The target is a YchJ-like middle NTF2-like domain-containing protein from Sphingobacterium.

Target sequence: MIKANDACPCCSGSAFSECCQLIHLSPAKAQTAEALMRARYSAFATADIDFLYNTYHPTTKRFQNKNSIRQWAMENKWMQLVILKSTIHTVEFEAHYLDANMEVQVHHEKSTFKKQGELWYYVDGH

Starting minibinder: NAVRLSKKELKEFKRLYKEAMKDKKIRRQFERVFGKKPEKMGPRELRYAYNFLKDALELLRKKQQ

Co-folded model of the target and the binder:
């Protein structure tokens, strides 16, 4: 369980309460694609499934299943986020996690984001 | 600075490390991922190692019960 003054799971170097927790409480505080991406990673680490679901862009949200998101988030222990490259609309990253077999895995993804109104949304990744 | 382990966390790290290194699989994964002893780690790497030790021992405890 991540406490408010623990290091933010997103590895920004700030406390959770001063970083991703602010965005979890008020999504408009994500001012960039990278800020949203970090907040989504922290939501996986804290099992905030509603945040994950609600931050999908409308074009891809309808294909998402909360139970599948929950299963993925809760089956793995999320250990580290490494941002490799950020542009206005993309973030390339590695997520390091411990799987159910006690093996460290690295998930690499280049994720695409769009801003709609005052809010950033995750579109998809490859 | 939330990256650096606090004094409390460092005490816990030392306890967890001693326990974790008793398990062959955890020891092998630790060496594969970090490749060095804790005293050679910088602050960010030590935080990662701390998270790994907590998570690996939690998983080990669940499998033994």

All structures and effects here are computed, and none has been confirmed by experiment.

## Candidate 1

The starting binder is the first template, the design to beat. What does A20G in its first helix do?

Prediction: The effect is about neutral, and the template stays. Neither alanine nor glycine here holds a steady contact with the target. A salt bridge between binder E58 and target K77 disappears at no evident cost.

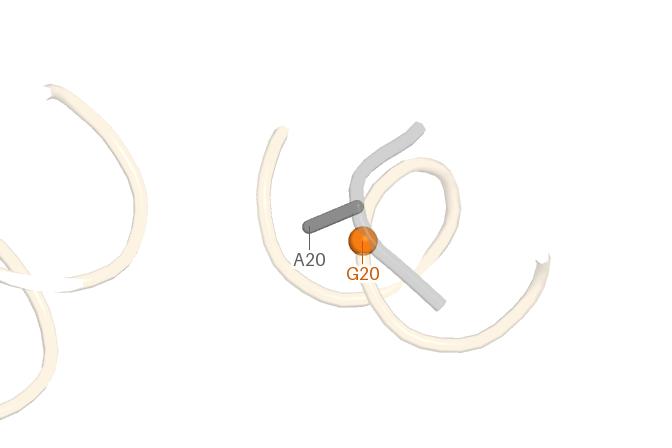
A20G, with the old side chain gray and the new orange; target residues, blue in other close-ups, are too distant to draw. These views use one predicted model apiece and draw its polar contacts as dashes; the description keeps to bonds found in a majority of the models.

## Candidate 2

How does K25Y, in the binder's second helix, fare?

Prediction: It is strongly disfavored by the calculation. K25 hydrogen-bonds to the backbone of target N101 and lies against target M102, whereas the tyrosine variant cannot be placed reliably. A rigid ring may be a poor substitute for lysine's flexible reach.

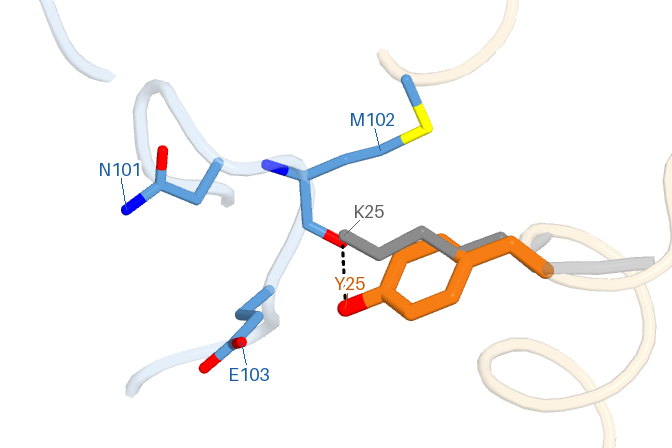
K25Y beside target N101, M102 and E103.

## Candidate 3

What follows from combining N51I and A56F in the binder's third helix?

Prediction: Predicted affinity decreases. I51 rests on target M79, which asparagine only grazed, and F56 reaches target L98 as well as M102. Binder K25 and Q29 gain polar bonds to target E103, while binder I26 loses target M102. These mostly added contacts do not explain the decline.

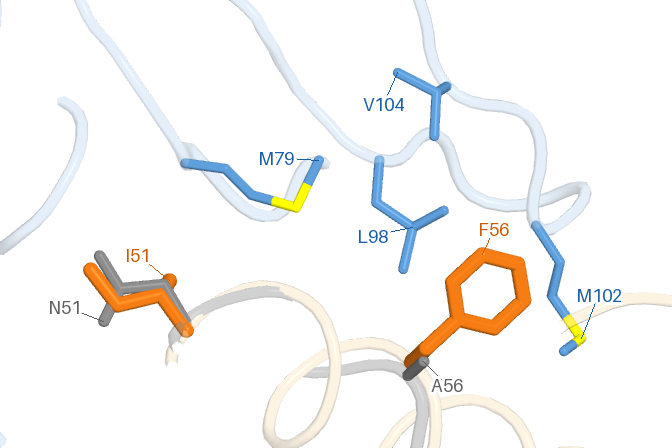
N51I and A56F with target M79, L98, M102 and V104.

## Candidate 4

What does A56F do alone?

Prediction: The predicted effect is strongly negative. The binder's small A56 fits against target M102, and with phenylalanine the binding arrangement becomes uncertain. There is probably little room for a ring here.

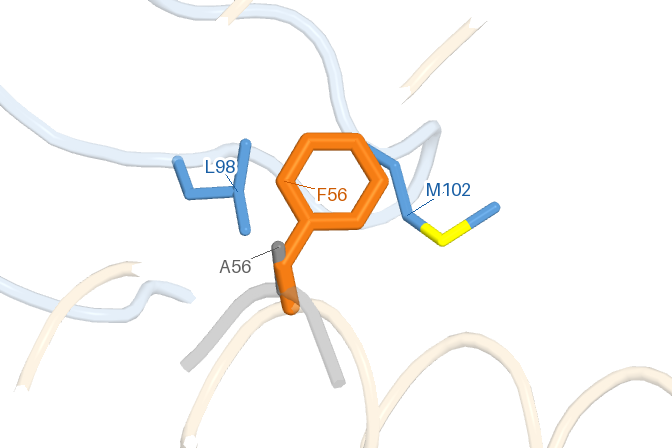
A56F near target L98 and M102.

## Candidate 5

How does the binder respond to Y48F with N51D?

Prediction: Predicted affinity decreases sharply. Y48, on the third helix, touches target M79, Q80 and H96 and hydrogen-bonds to that histidine. The variant has no dependable placement. Removing the hydroxyl or putting a charge beside target M79 could each be responsible.

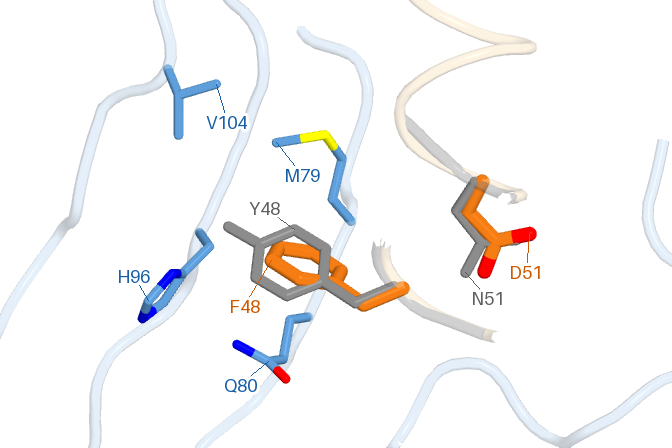
Y48F and N51D, overlaid on the template's pose, with target M79, Q80 and H96.

## Candidate 6

What if the binder carries Y48A and L60I?

Prediction: The calculation disfavors the pair. I60 keeps leucine's contact with target M102, but A48 gives up all of tyrosine's contacts. Binder A2, V3 and F52 also lose contacts. The missing ring is a plausible cause, though it is not tested alone.

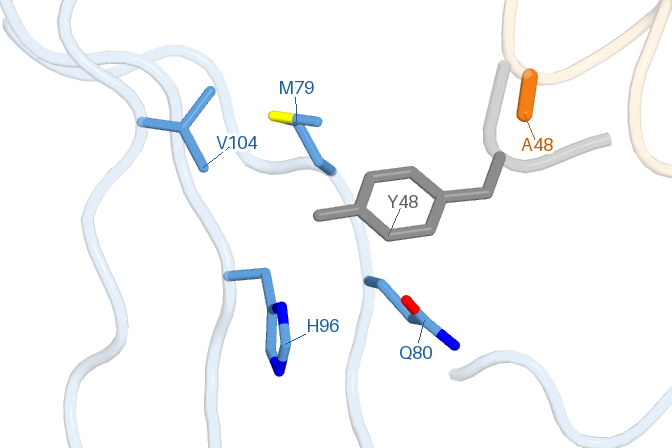
Y48A facing target M79, Q80 and H96.

## Candidate 7

Where do K25N and L59I take the binder?

Prediction: There is a large decrease in predicted affinity. The shorter N25 no longer reaches target N101 or M102. I59 stays against target M102 but trades target A100 for L98. Together with K25Y, this suggests that lysine matters, although L59I may share the blame.

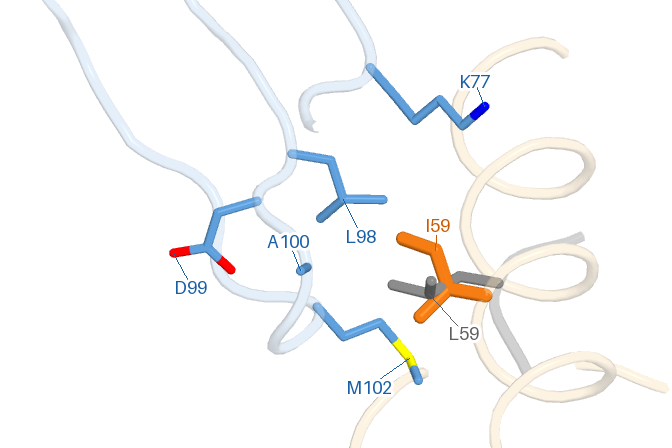
L59I among target L98, A100 and M102.

## Candidate 8

What is the effect of Q29R plus L59Q in the binder?

Prediction: The pair is heavily disfavored by the calculation. In the template, Q29 touches target E103 and hydrogen-bonds to the backbone of target V104, while L59 covers target A100 and M102. The variant's position is unresolved, so a disturbed hydrogen bond and lost nonpolar contact both remain possible causes.

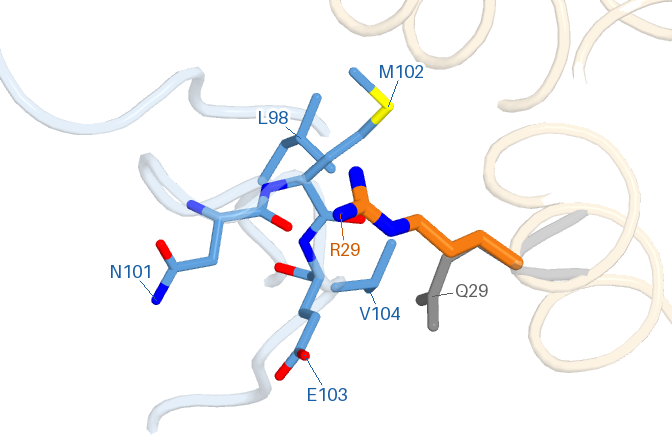
Q29R, overlaid on the template's pose, near target M102, E103 and V104.

## Candidate 9

How does a different ring, Y48H, affect the binder?

Prediction: Predicted affinity drops steeply, and no trustworthy arrangement emerges. Histidine is smaller and more polar than tyrosine, and presumably cannot both cover target M79 and Q80 and reach target H96 for a hydrogen bond.

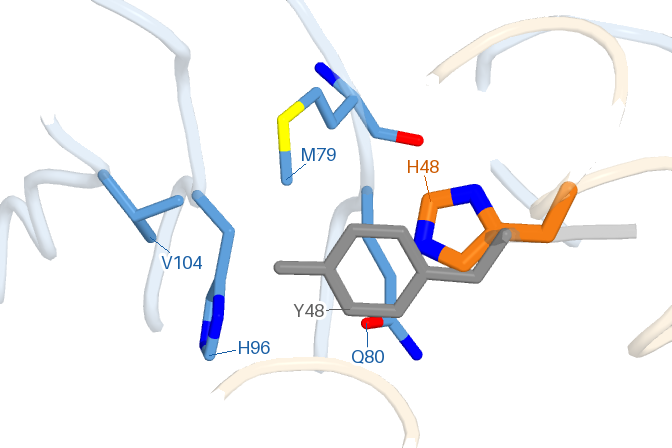
Y48H with target M79, Q80 and H96.

## Candidate 10

What happens to the binder with N51S?

Prediction: The predicted effect is negative. Asparagine only brushes target M79, and serine makes similarly faint contact with target W78 and M79. So small a difference offers no clear explanation.

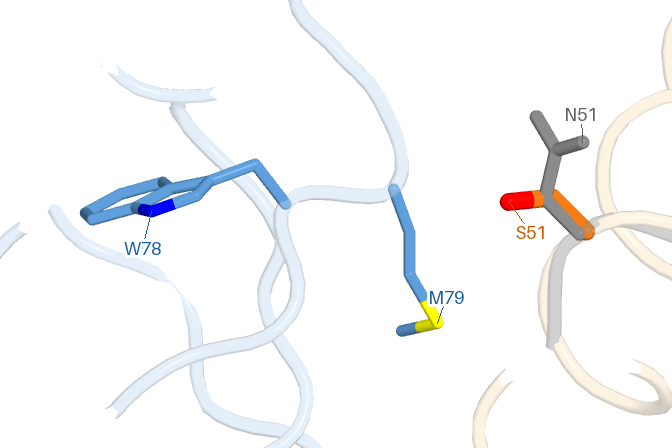
N51S next to target W78 and M79.

## Candidate 11

What comes of D55F in the binder's third helix?

Prediction: Predicted affinity increases greatly, and this candidate becomes the template. Aspartate touches only target K77, whereas phenylalanine spans target K77 and M79. The ring likely suits the nonpolar surface formed by methionine and lysine's hydrocarbon stem.

Nearby, binder N51 now settles against target M79 and hydrogen-bonds to its backbone, and binder F52 gains target L98. The gain comes despite losing the salt bridge from binder E58 to target K77.

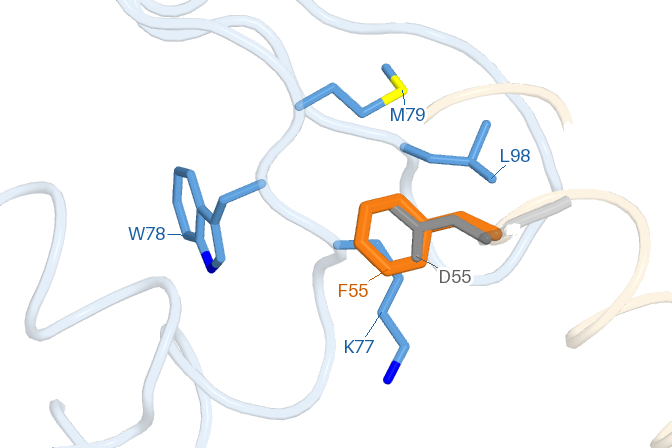
D55F with target K77, W78, M79 and L98.

## Candidate 12

With F55 in the binder, what do V3Q and R44H do?

Prediction: Predicted affinity is essentially unchanged, and neither change is kept. In the binder's opening loop, position 3 shifts from target G13 to C11. H44 loses arginine's hydrogen bond to the backbone of target C11. That bond may be dispensable, or the new loop contact may offset its loss.

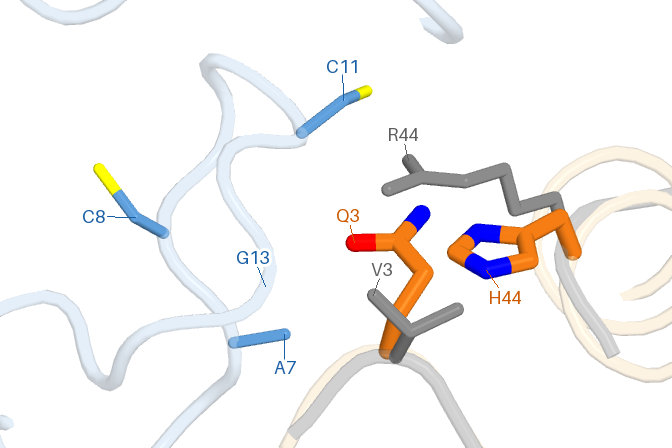
V3Q and R44H around target A7, C11 and G13.

## Candidate 13

How does a binder with R15K and F55Y compare?

Prediction: The calculation has no real preference, so the template stands. Position 15, on the first helix, has no lasting target contact either way. Y55 covers target K77 and M79 as phenylalanine does, suggesting that the hydroxyl is tolerated.

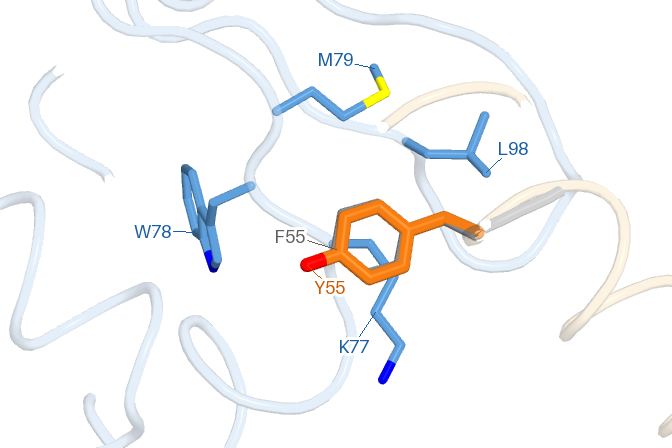
F55Y beside target K77 and M79.

## Candidate 14

What results from pairing N51L with F55R in the binder?

Prediction: The predicted effect is strongly negative, and the variant cannot be positioned with confidence. Leucine's side chain cannot hydrogen-bond to the backbone of target M79, and arginine replaces a ring with a positive charge near target K77. Either could contribute.

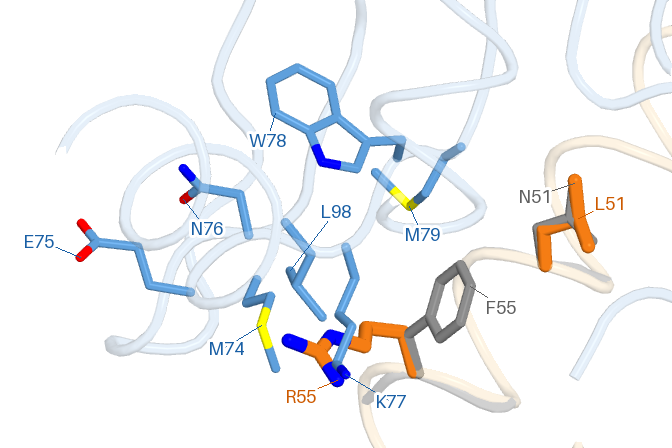
N51L and F55R, overlaid on the template's pose, near target K77, W78 and M79.

## Candidate 15

How do N1F and L59R affect the binder?

Prediction: They are strongly disfavored by the calculation. F1 loses asparagine's glancing contact with target G13. R59 retains leucine's contacts with target L98 and M102, adds hydrogen bonds to the target backbone at E75 and D99, and meets target K77. Placing a charge among nonpolar residues and beside a lysine may cost more than those bonds return, but the two changes are not separated.

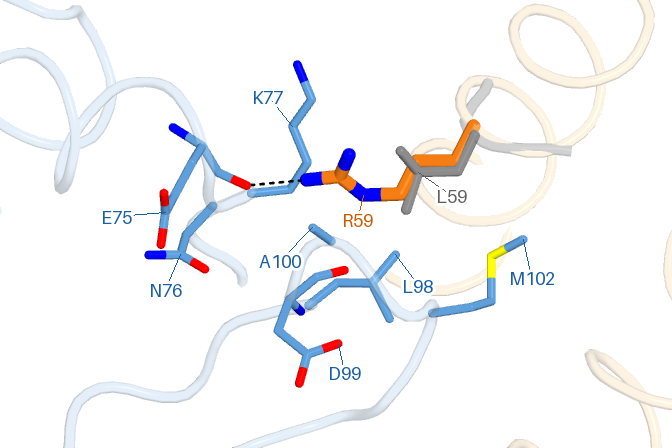
L59R among target E75, K77, L98, D99 and M102.

## Candidate 16

What about V3Y together with Q29N in the binder?

Prediction: Predicted affinity decreases. Y3 keeps target G13 and adds contact with target C11, including a hydrogen bond to its backbone. The shorter N29 bonds to the target backbone at M102 instead of V104 and leaves target E103. Binder R32 also loses its bond to target V104. The losses along this strand may outweigh the loop's added contacts.

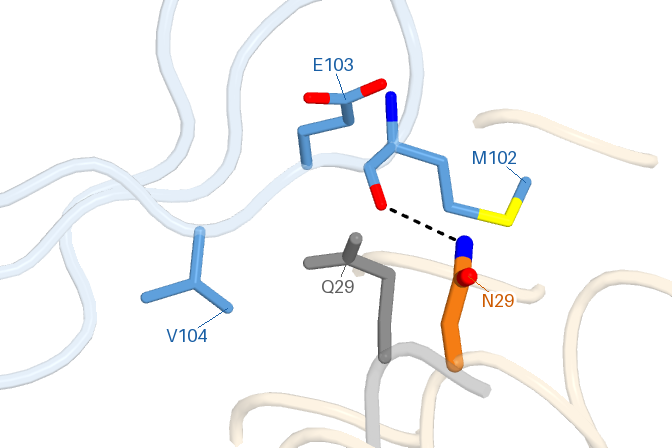
Q29N alongside target M102, E103 and V104.

## Candidate 17

What does the binder do with V3I and F55Y?

Prediction: The pair is favored by the calculation, and both changes enter the template. I3 touches target C11 as well as G13, and Y55 preserves the ring's contacts with target K77 and M79. The neutral result for F55Y with R15K hints that isoleucine's extra reach helps, but neither change is tested alone.

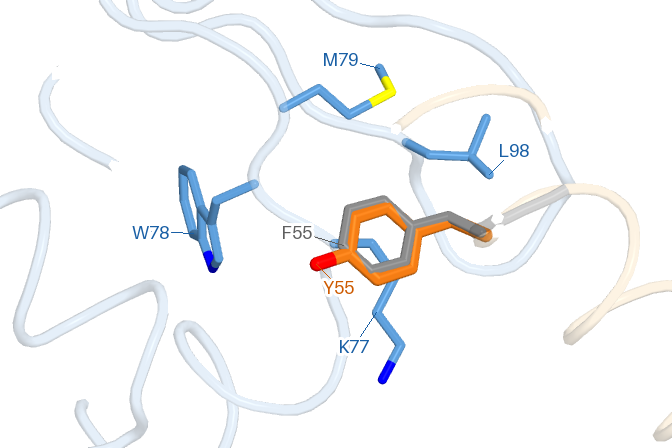
F55Y with target K77, W78, M79 and L98.

## Candidate 18

How does Y55H in the binder compare with this template?

Prediction: The predicted effect is negative, so Y55 stays. Histidine touches the same target residues, K77 and M79, but its smaller, more polar ring probably covers them less well.

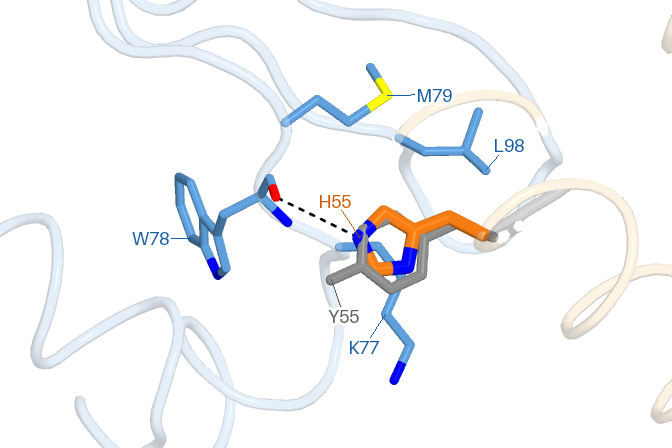
Y55H beside target K77 and M79.

## What the predictions favor

The best design overall is candidate 17, which carries V3I and D55Y relative to the start. Its predicted affinity is much higher, and its interface is modelled with confidence.

Final sequence: NAIRLSKKELKEFKRLYKEAMKDKKIRRQFERVFGKKPEKMGPRELRYAYNFLKYALELLRKKQQ

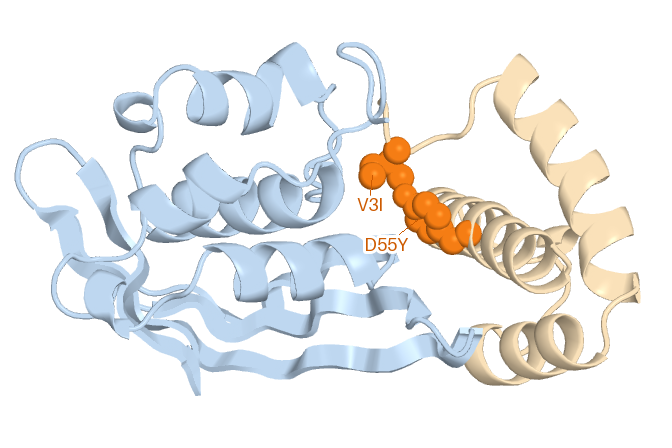
The final complex, with the target pale blue, the binder pale orange and the side chains changed by V3I and D55Y as orange spheres.

The predictions favor a binder whose third helix lays aromatic and nonpolar side chains across target K77, M79, L98 and M102. The clearest preference is for phenylalanine or tyrosine at binder position 55. Around it, the best design keeps Y48 for its ring and hydrogen bond, N51 for bonding to the target backbone, a small A56, and nonpolar F52, L59 and L60.

On the binder's second helix, the long polar side chains of K25 and Q29 appear suited to reaching the target backbone at N101 and V104. Isoleucine at binder position 3 fits the target loop at C11 and G13, though the evidence comes from paired changes.

In the binder, the calculations argue against a large ring at 25 or 56, histidine at 48 or 55, and serine at 51. Less directly, they argue against replacing Q29 or putting polar or charged residues at 59. Extra contacts alone do not ensure higher predicted affinity.